# An antibody Fv against a phage-related protein, mutation by mutation

## The starting design

The starting design is an antibody Fv modelled against a bacterial phage-related protein, possibly a single domain of it. All structures and binding changes here are computed, and none is confirmed by measurement.

Target sequence: MIYPNNIEYKIKFYKDSQTGKSPVLEYIDNLNRKERAKILKYIEFLREHEGYLDEPYSKHIKGKIRELRVDFSKNRFRIFYFIFIEKTIILLHAFLKKTEKTPIQDIKRAEANYCDVLNNAKLYE

Starting design: VH: QVQLVQSGAEVKKPGASVKVSCKAFGYISPANLIHWVRQAPGQGLEWVGWIMLYNGKTNYAQKFQGRVTMTRDTSISTAYMELSRLRSDDTAVYYCARSIFKLDAFRIWGQGTMVTVSS VL: DIQMTQSPSSVSASVGDRVTIACRASESVVIFLNWYQQRPGKAPQLLIYAAYRLESGVPSRFSGSGSGTDFTLTINSLQPEDFATYYCQQDNSYPLTFGGGTKLEIK

This is the structural model for those sequences.
Amino acid sequence: MIYPNNIEYKIKFYKDSQTGKSPVLEYIDNLNRKERAKILKYIEFLREHEGYLDEPYSKHIKGKIRELRVDFSKNRFRIFYFIFIEKTIILLHAFLKKTEKTPIQDIKRAEANYCDVLNNAKLYE
Amino acid sequence: QVQLVQSGAEVKKPGASVKVSCKAFGYISPANLIHWVRQAPGQGLEWVGWIMLYNGKTNYAQKFQGRVTMTRDTSISTAYMELSRLRSDDTAVYYCARSIFKLDAFRIWGQGTMVTVSS
Amino acid sequence: DIQMTQSPSSVSASVGDRVTIACRASESVVIFLNWYQQRPGKAPQLLIYAAYRLESGVPSRFSGSGSGTDFTLTINSLQPEDFATYYCQQDNSYPLTFGGGTKLEIK
């Protein structure tokens, strides 16, 4: 396997067009130091691999939306993201997965945030 | 820097199979896909499917499911497309093209391989 | 499957003219629409991606616009090398689909 060395990929956090808040960034900032460190490490891992990781590190959810999976201790952190133009990975929604099934409400939140990004695409260029 | 070079033209009889190669020169990352797109003479472009070079995962257009097989040899950075049970309407130029995972604009194309199926 | 419909199928124009080519998707592809130029006997070449983004090395006389289902490629001040066939292609969902093409011919 050839390691990716394309440093051009960028991480951006979805920013609510109405409130100006970045829900994934706020979620990460409210975690304890060790949890935050692991999540940031896995986000960098995703960036280094240009938005593609095999299971168990990432999986397809719906349409262009994928899930980054970060397990720490007993907690199953999940970050929904998609790959946008200009080699940009946009983090849409983060949550703690409590069940085996991805909750429908988290998928709907990610879809709403995805639409907000695309309706304001130039802000992410 | 990145270039895709395809195998030469093929002439086949109906019912036969054809295997076209696409060698990638330059850096190939796990995010890159090799697509196959065909163009019948005087016609438009038709997507056949893609393969990831590094893991061999594929995605075929439903029209070709059951007749197309895409493979790769990572040691020589080469993708292959095999189309079986050829018919005269499979006569086309077959292009390979590269995209980035989930960003399927084709920036780099091979030169094309003419496949002629004569009855 | 998302059907892509291009119009016109052909257009005659002179060097220096402005030409507009339309592409309509059967359902929304949002901004995930690409434009290609194909000269006779050659592979297609990417001109525009994400509806309006100019590919590196493509002259600024080419521009793209639109979102959702209706998209336009515009070529300002046609040059001799612009006489070719143009295709739109959506990359919102699989299968990837192309428009039927627009042949641009010299008048």

Binder residues carry H: for the heavy chain or L: for the light chain, and are numbered sequentially along each. Target residues have no prefix.

CDR-H1 and CDR-H2 lie against target loops around Tyr3, Glu50 and Tyr52. From CDR-H3, H:Phe101, H:Lys102 and H:Leu103 gather around Ile83 on a target strand. The light chain covers neighbouring Phe84 and Ile85, reaches Leu118 on a helix, and makes polar contacts with Lys64, Glu86 and Glu125.

Each round mutates the current lead, initially this design, and is compared with it.

## Round 1: L:R53K

Bottom line on L:R53K: much poorer predicted binding. In CDR-L2, L:Arg53 rests against Ile85 and forms salt bridges with Glu86 and Glu125. Lysine keeps the charge but lacks the broad guanidinium group, which may matter in this sequence background. The variant cannot be placed reliably, so that reading is tentative. The lead is unchanged.

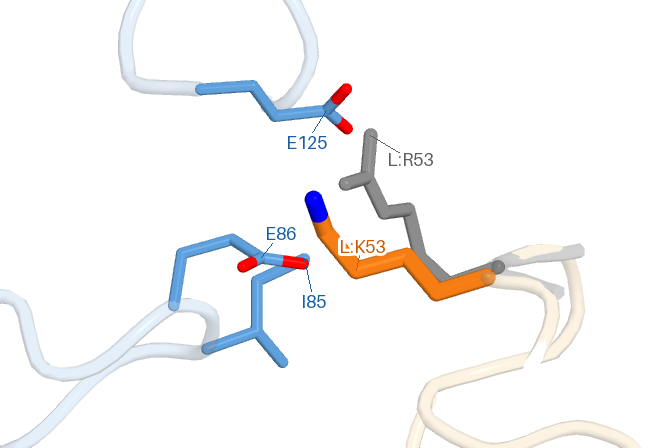
L:R53K overlaid on the earlier pose, with the old side chain gray, the new one orange, and target Ile85, Glu86 and Glu125 blue. The close-ups each come from a single predicted structure, whose polar contacts are dashed; only those that persist from model to model count as bonds in the text.

## Round 2: L:Y49N

Computationally, the binder carrying L:Y49N compares very unfavorably with the current lead. The framework residue L:Tyr49 hydrogen bonds to Glu86. Asparagine is also polar but probably too short to reach, although there is no dependable model to check. Tyrosine stays.

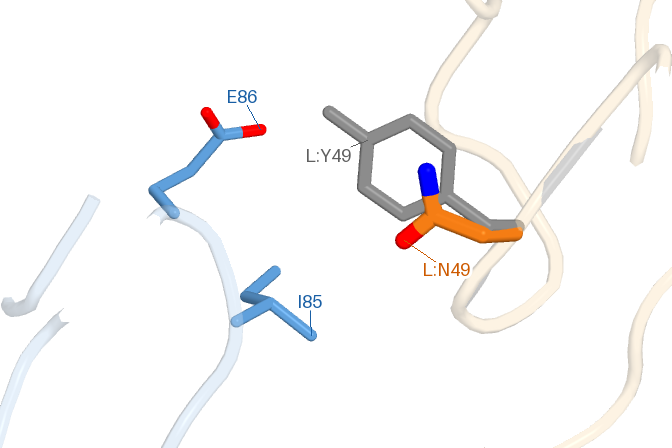
L:Y49N overlaid on the earlier pose, beside target Ile85 and Glu86.

## Round 3: L:Y49M

The L:Y49M variant is predicted to bind far less tightly than the current lead. Methionine offers hydrophobic bulk, but has neither a ring nor a hydroxyl for Glu86. Its placement is uncertain, yet the result suggests that bulk alone cannot replace tyrosine. The mutation is dropped.

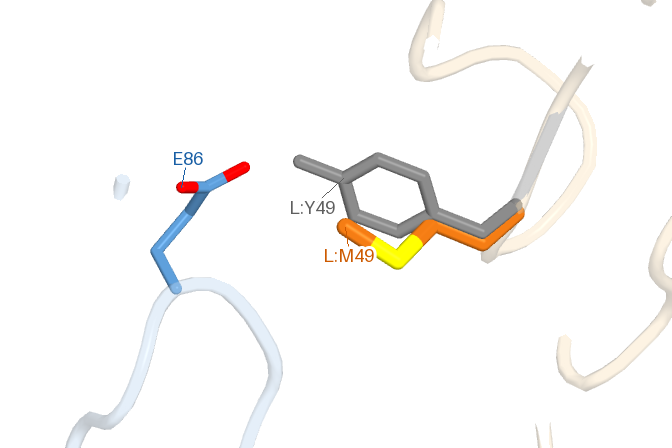
L:Y49M overlaid on the earlier pose, beside target Glu86.

## Round 4: L:F32W

Against the target, the L:F32W form is predicted to perform far better than the current lead. In CDR-L1, L:Phe32 touches Lys64 and Leu118. Tryptophan keeps both, extends to Phe84 and Ile85, and hydrogen bonds to Tyr114. The larger indole likely fills this mostly hydrophobic patch more fully, while supplying a donor that phenylalanine lacks.

Elsewhere, H:Pro30 gains contact with Tyr3, L:Ile31 with Leu118 and L:Tyr49 with Ile85, while H:Lys57 loses its hydrogen bond to Tyr52. This variant becomes the lead.

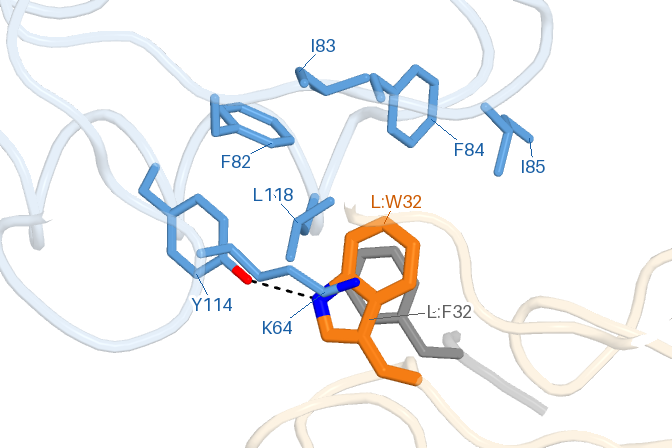
L:F32W among target Lys64, Phe84, Ile85, Tyr114 and Leu118.

## Round 5: L:Y49K

With L:Y49K in place, modelled binding is much weaker than for the current lead. L:Tyr49 now lies against Ile85 as well as bonding to Glu86. Lysine could in principle pair with the glutamate, but no trustworthy pose emerges. A rigid ring with a polar tip seems to suit the site better, and tyrosine stays.

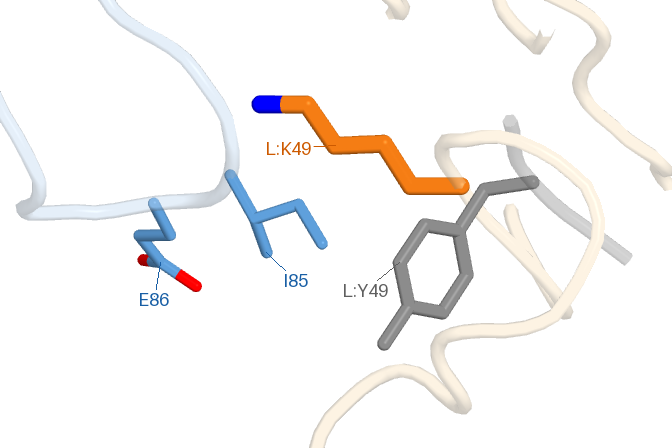
L:Y49K beside target Ile85 and Glu86.

## Round 6: H:I100R

Bottom line on H:I100R: far poorer computed binding. H:Ile100 in CDR-H3 only grazes Tyr9 and Lys87, so its contacts do not explain the drop, and the variant's pose is unresolved. Arginine might be repelled by Lys87 or disturb the loop's shape. Isoleucine is retained.

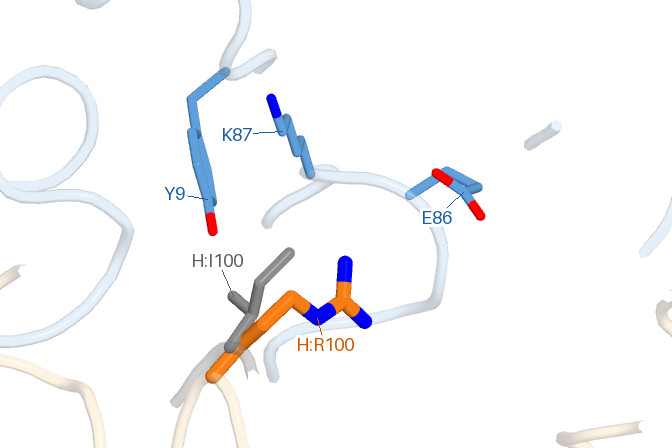
H:I100R near target Tyr9, Glu86 and Lys87.

## Round 7: H:F101I

Computationally, the binder carrying H:F101I compares unfavorably with the current lead. The ring of H:Phe101 spans Tyr52, Arg66 and Ile83, whereas isoleucine reaches only Tyr52. H:Lys102 gains packing against Lys64, and H:Pro30 loses Tyr3. The smaller, branched side chain probably leaves the strand surface underfilled, and it is not kept.

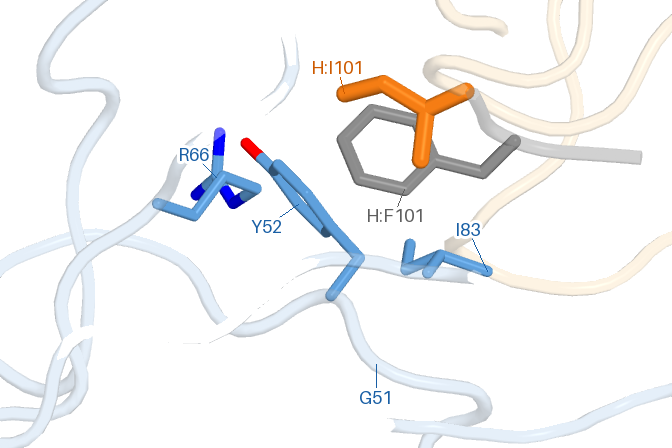
H:F101I with target Tyr52, Arg66 and Ile83.

## Round 8: H:Y54H

The H:Y54H variant is expected to bind about as tightly as the current lead. In CDR-H2, H:Tyr54 leans on Tyr52, while histidine instead touches Tyr3 and hydrogen bonds to it. Trading one aromatic partner for another appears to balance out. The lead stands.

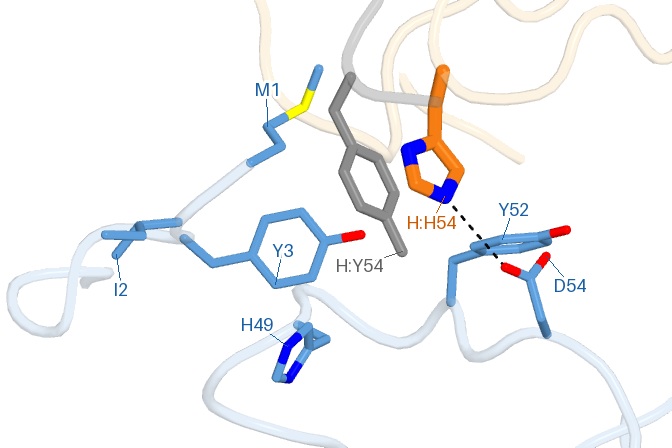
H:Y54H near target Tyr3, His49 and Tyr52.

## Round 9: H:S29D

Against the target, the H:S29D form is predicted to perform far worse than the current lead. H:Ser29 in CDR-H1 hydrogen bonds to Glu50. Aspartate would replace that hydroxyl with a negative charge beside a carboxylate. Repulsion is a plausible cause, though no reliable structure shows it. Serine stays.

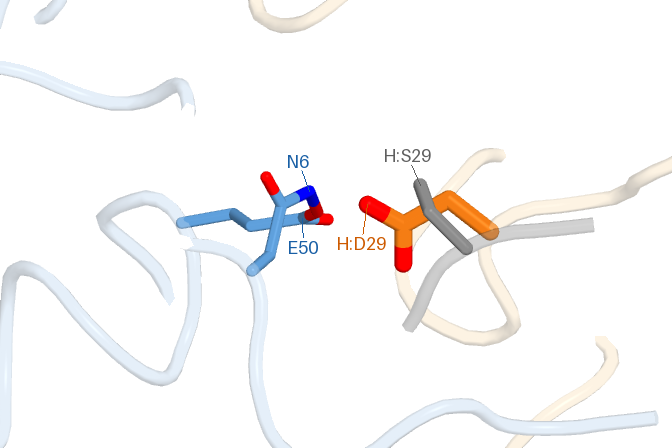
H:S29D overlaid on the earlier pose, beside target Asn6 and Glu50.

## Round 10: H:I28T

With H:I28T in place, computed binding is about the same as for the current lead. H:Ile28 in CDR-H1 only brushes Met1, Ile2 and Tyr3. Threonine does likewise and also skims Pro4, so neither side chain seems to contribute much. The mutation is not carried forward.

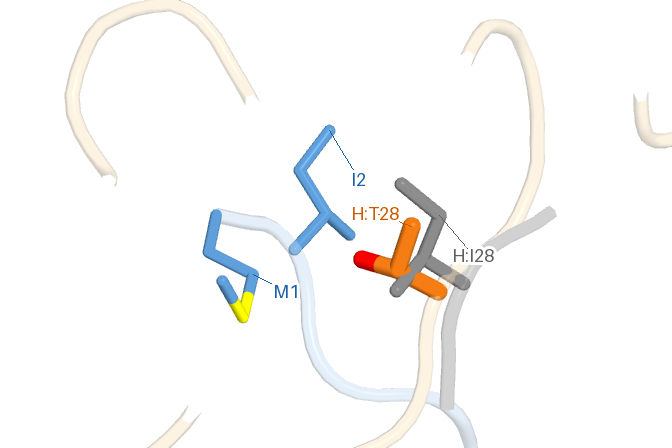
H:I28T beside target Met1 and Ile2.

## Round 11: L:D91Q

Bottom line on L:D91Q: much poorer predicted binding. In the lead, L:Asp91 of CDR-L3 holds Lys64 through a backbone hydrogen bond and a salt bridge. Neutral glutamine cannot preserve the charge pair, a likely cause even though its own contacts remain uncertain. Aspartate is retained.

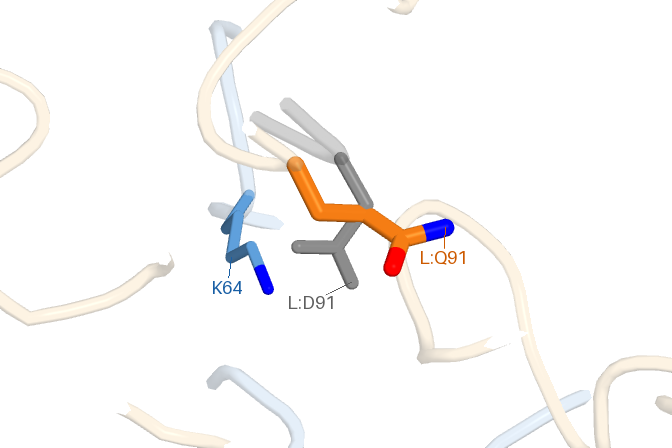
L:D91Q beside target Lys64.

## Round 12: H:P30R

Computationally, the binder carrying H:P30R compares favorably with the current lead. H:Pro30 in CDR-H1 touches Tyr3. Arginine instead lies along His49 and hydrogen bonds to it, while its backbone bonds to Glu50. The gain may reflect both longer reach and the backbone NH that proline lacks. The new lead carries H:P30R and L:F32W.

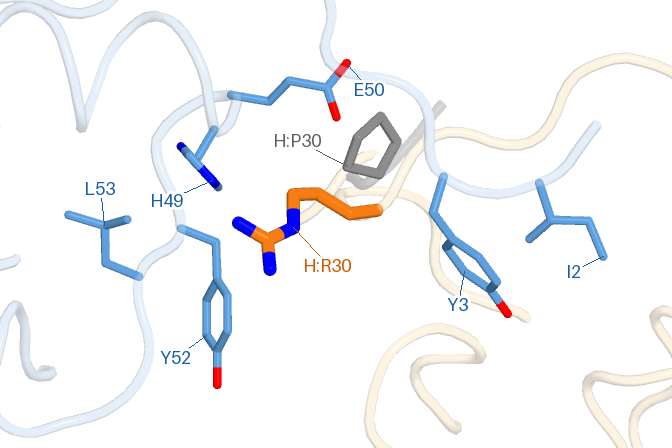
H:P30R among target Tyr3, His49, Glu50 and Tyr52.

## Round 13: H:A31L, H:N55F and L:D91K

The variant with H:A31L, H:N55F and L:D91K is predicted to bind far less tightly than the current lead. H:Leu31 touches Glu50 and Tyr52 but lacks alanine's backbone bond to Glu50. H:Phe55 replaces a hydrogen bond to Tyr52 with packing. L:Lys91 keeps the backbone bond to Lys64 but loses the salt bridge.

H:Arg30 also loses its bonds to His49 and Glu50, and H:Lys57 leaves Tyr52. Lost polar pairing and like charges at Lys64 could both contribute, but no mutation is isolated. None is kept.

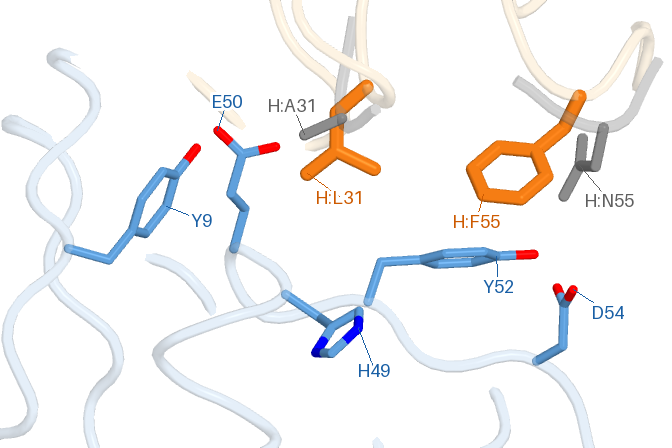
H:A31L and H:N55F near target His49, Glu50, Tyr52 and Asp54.

## Round 14: H:I28W, H:K57Y and L:W32D

The form with H:I28W, H:K57Y and L:W32D is predicted to perform far worse than the current lead. In the lead, H:Ile28 bonds backbone to backbone with Tyr3, H:Lys57 touches Tyr52, and L:Trp32 engages Lys64, Phe84, Tyr114 and Leu118. A small acid seems ill suited to the indole's site, but with simultaneous changes and no credible pose, the cause stays open. The lead stands.

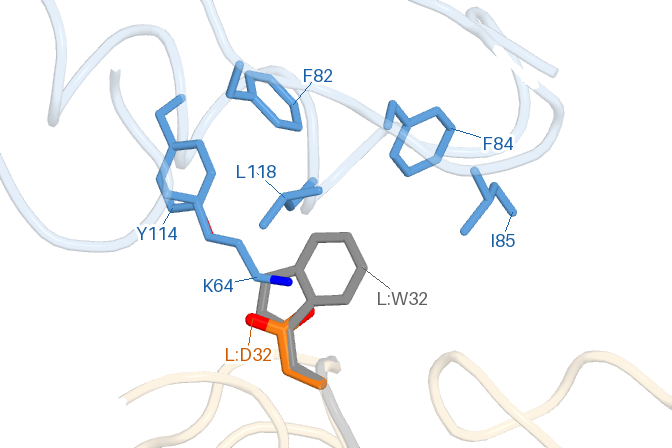
L:W32D overlaid on the earlier pose, among target Lys64, Phe84, Tyr114 and Leu118.

## Round 15: H:Y27I, H:Y54W and L:Y49N

With H:Y27I, H:Y54W and L:Y49N in place, modelled binding is much weaker than for the current lead. H:Ile27 and H:Trp54 preserve contact with Pro4 and Tyr3 respectively, but L:Asn49 gives up Ile85 and Glu86. CDR-H3 gains contacts at Tyr52 and Lys64, while H:Phe101 loses Arg66, H:Lys102 its bond to His60, and H:Lys57 its contact with Tyr52.

L:Y49N was damaging alone in round 2, so it probably contributes here. All three mutations are dropped.

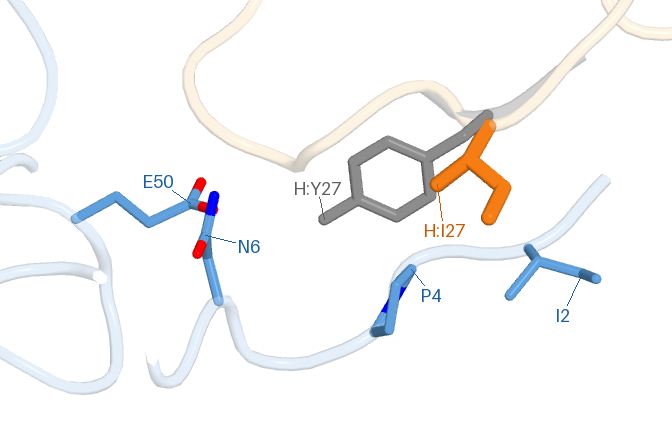
H:Y27I near target Ile2, Pro4, Asn6 and Glu50.

## Round 16: H:R30W

Bottom line on H:R30W: predicted binding is essentially unaffected. Arginine's hydrogen bonds to His49 and Glu50 disappear, as does the contact of H:Lys57 with Tyr52. Tryptophan spreads across Tyr3, Pro4, His49 and Glu50, and bonds to the backbones of Tyr3 and Tyr52. These new contacts apparently offset the losses. Arginine remains in the lead.

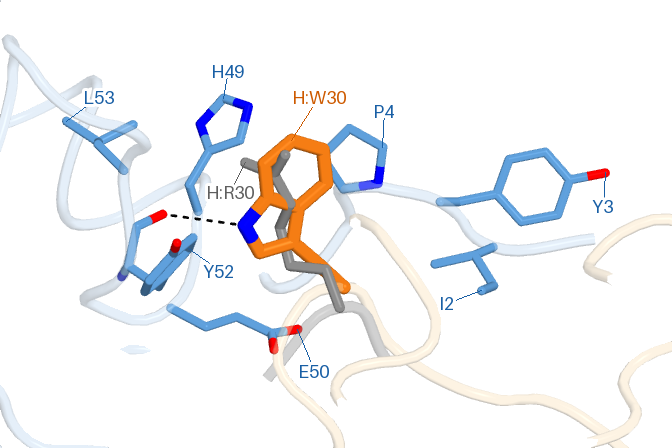
H:R30W among target Tyr3, Pro4, His49, Glu50 and Tyr52.

## Round 17: H:L53P, H:F106L and L:R53K

Computationally, the binder carrying H:L53P, H:F106L and L:R53K compares favorably with the current lead. H:Pro53 in CDR-H2, like the leucine before it, only grazes Tyr3, and neither H:Phe106 nor H:Leu106 in CDR-H3 has lasting target contact. L:Lys53 loses the salt bridge to Glu86, keeps Ile85, and now lies against Glu125 while still pairing with its charge. L:Ala50 gains contact with Ile85, and H:Lys57 loses Tyr52.

These contacts do not explain the gain. L:R53K alone fared very badly in round 1, so its effect probably depends on the accompanying or previously adopted mutations. All three are carried forward together.

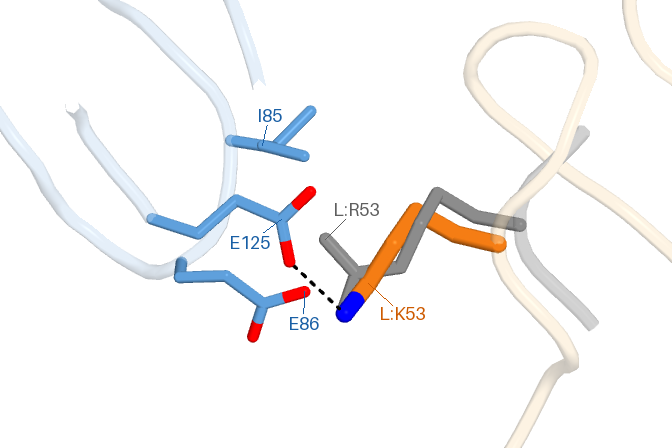
L:R53K beside target Ile85, Glu86 and Glu125.

## The resulting design

The best design of the series carries H:P30R, H:L53P, H:F106L, L:F32W and L:R53K. It is predicted to bind far better than the start, and its interface is modelled with confidence.

Final sequence: VH: QVQLVQSGAEVKKPGASVKVSCKAFGYISRANLIHWVRQAPGQGLEWVGWIMPYNGKTNYAQKFQGRVTMTRDTSISTAYMELSRLRSDDTAVYYCARSIFKLDALRIWGQGTMVTVSS VL: DIQMTQSPSSVSASVGDRVTIACRASESVVIWLNWYQQRPGKAPQLLIYAAYKLESGVPSRFSGSGSGTDFTLTINSLQPEDFATYYCQQDNSYPLTFGGGTKLEIK

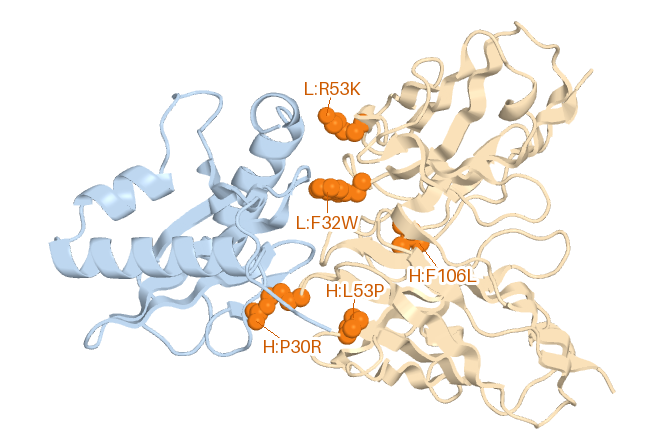
The whole final complex, with the target pale blue, the binder pale orange and side chains that differ from the start as orange spheres.

## What this target wants

The predictions favor aromatic side chains around the target strand from Ile83 to Ile85. L:Trp32 gives the clearest single gain, covering Phe84 and Leu118 while bonding to Tyr114. H:Phe101 spans Tyr52, Arg66 and Ile83, and L:Tyr49 combines packing at Ile85 with a bond to Glu86.

They also favor matched polar partners: a small hydroxyl at H:Ser29 for Glu50, and an acid at L:Asp91 for Lys64. L:53 offers Glu125 a positive charge, with the choice of arginine or lysine apparently depending on context. At H:30, arginine and tryptophan both reach His49 and serve about equally. H:28 tolerates threonine, and H:54 histidine.

The predictions argue against asparagine, methionine or lysine at L:49, isoleucine at H:101, an acid at H:29, arginine at H:100, and removing the negative charge that faces Lys64.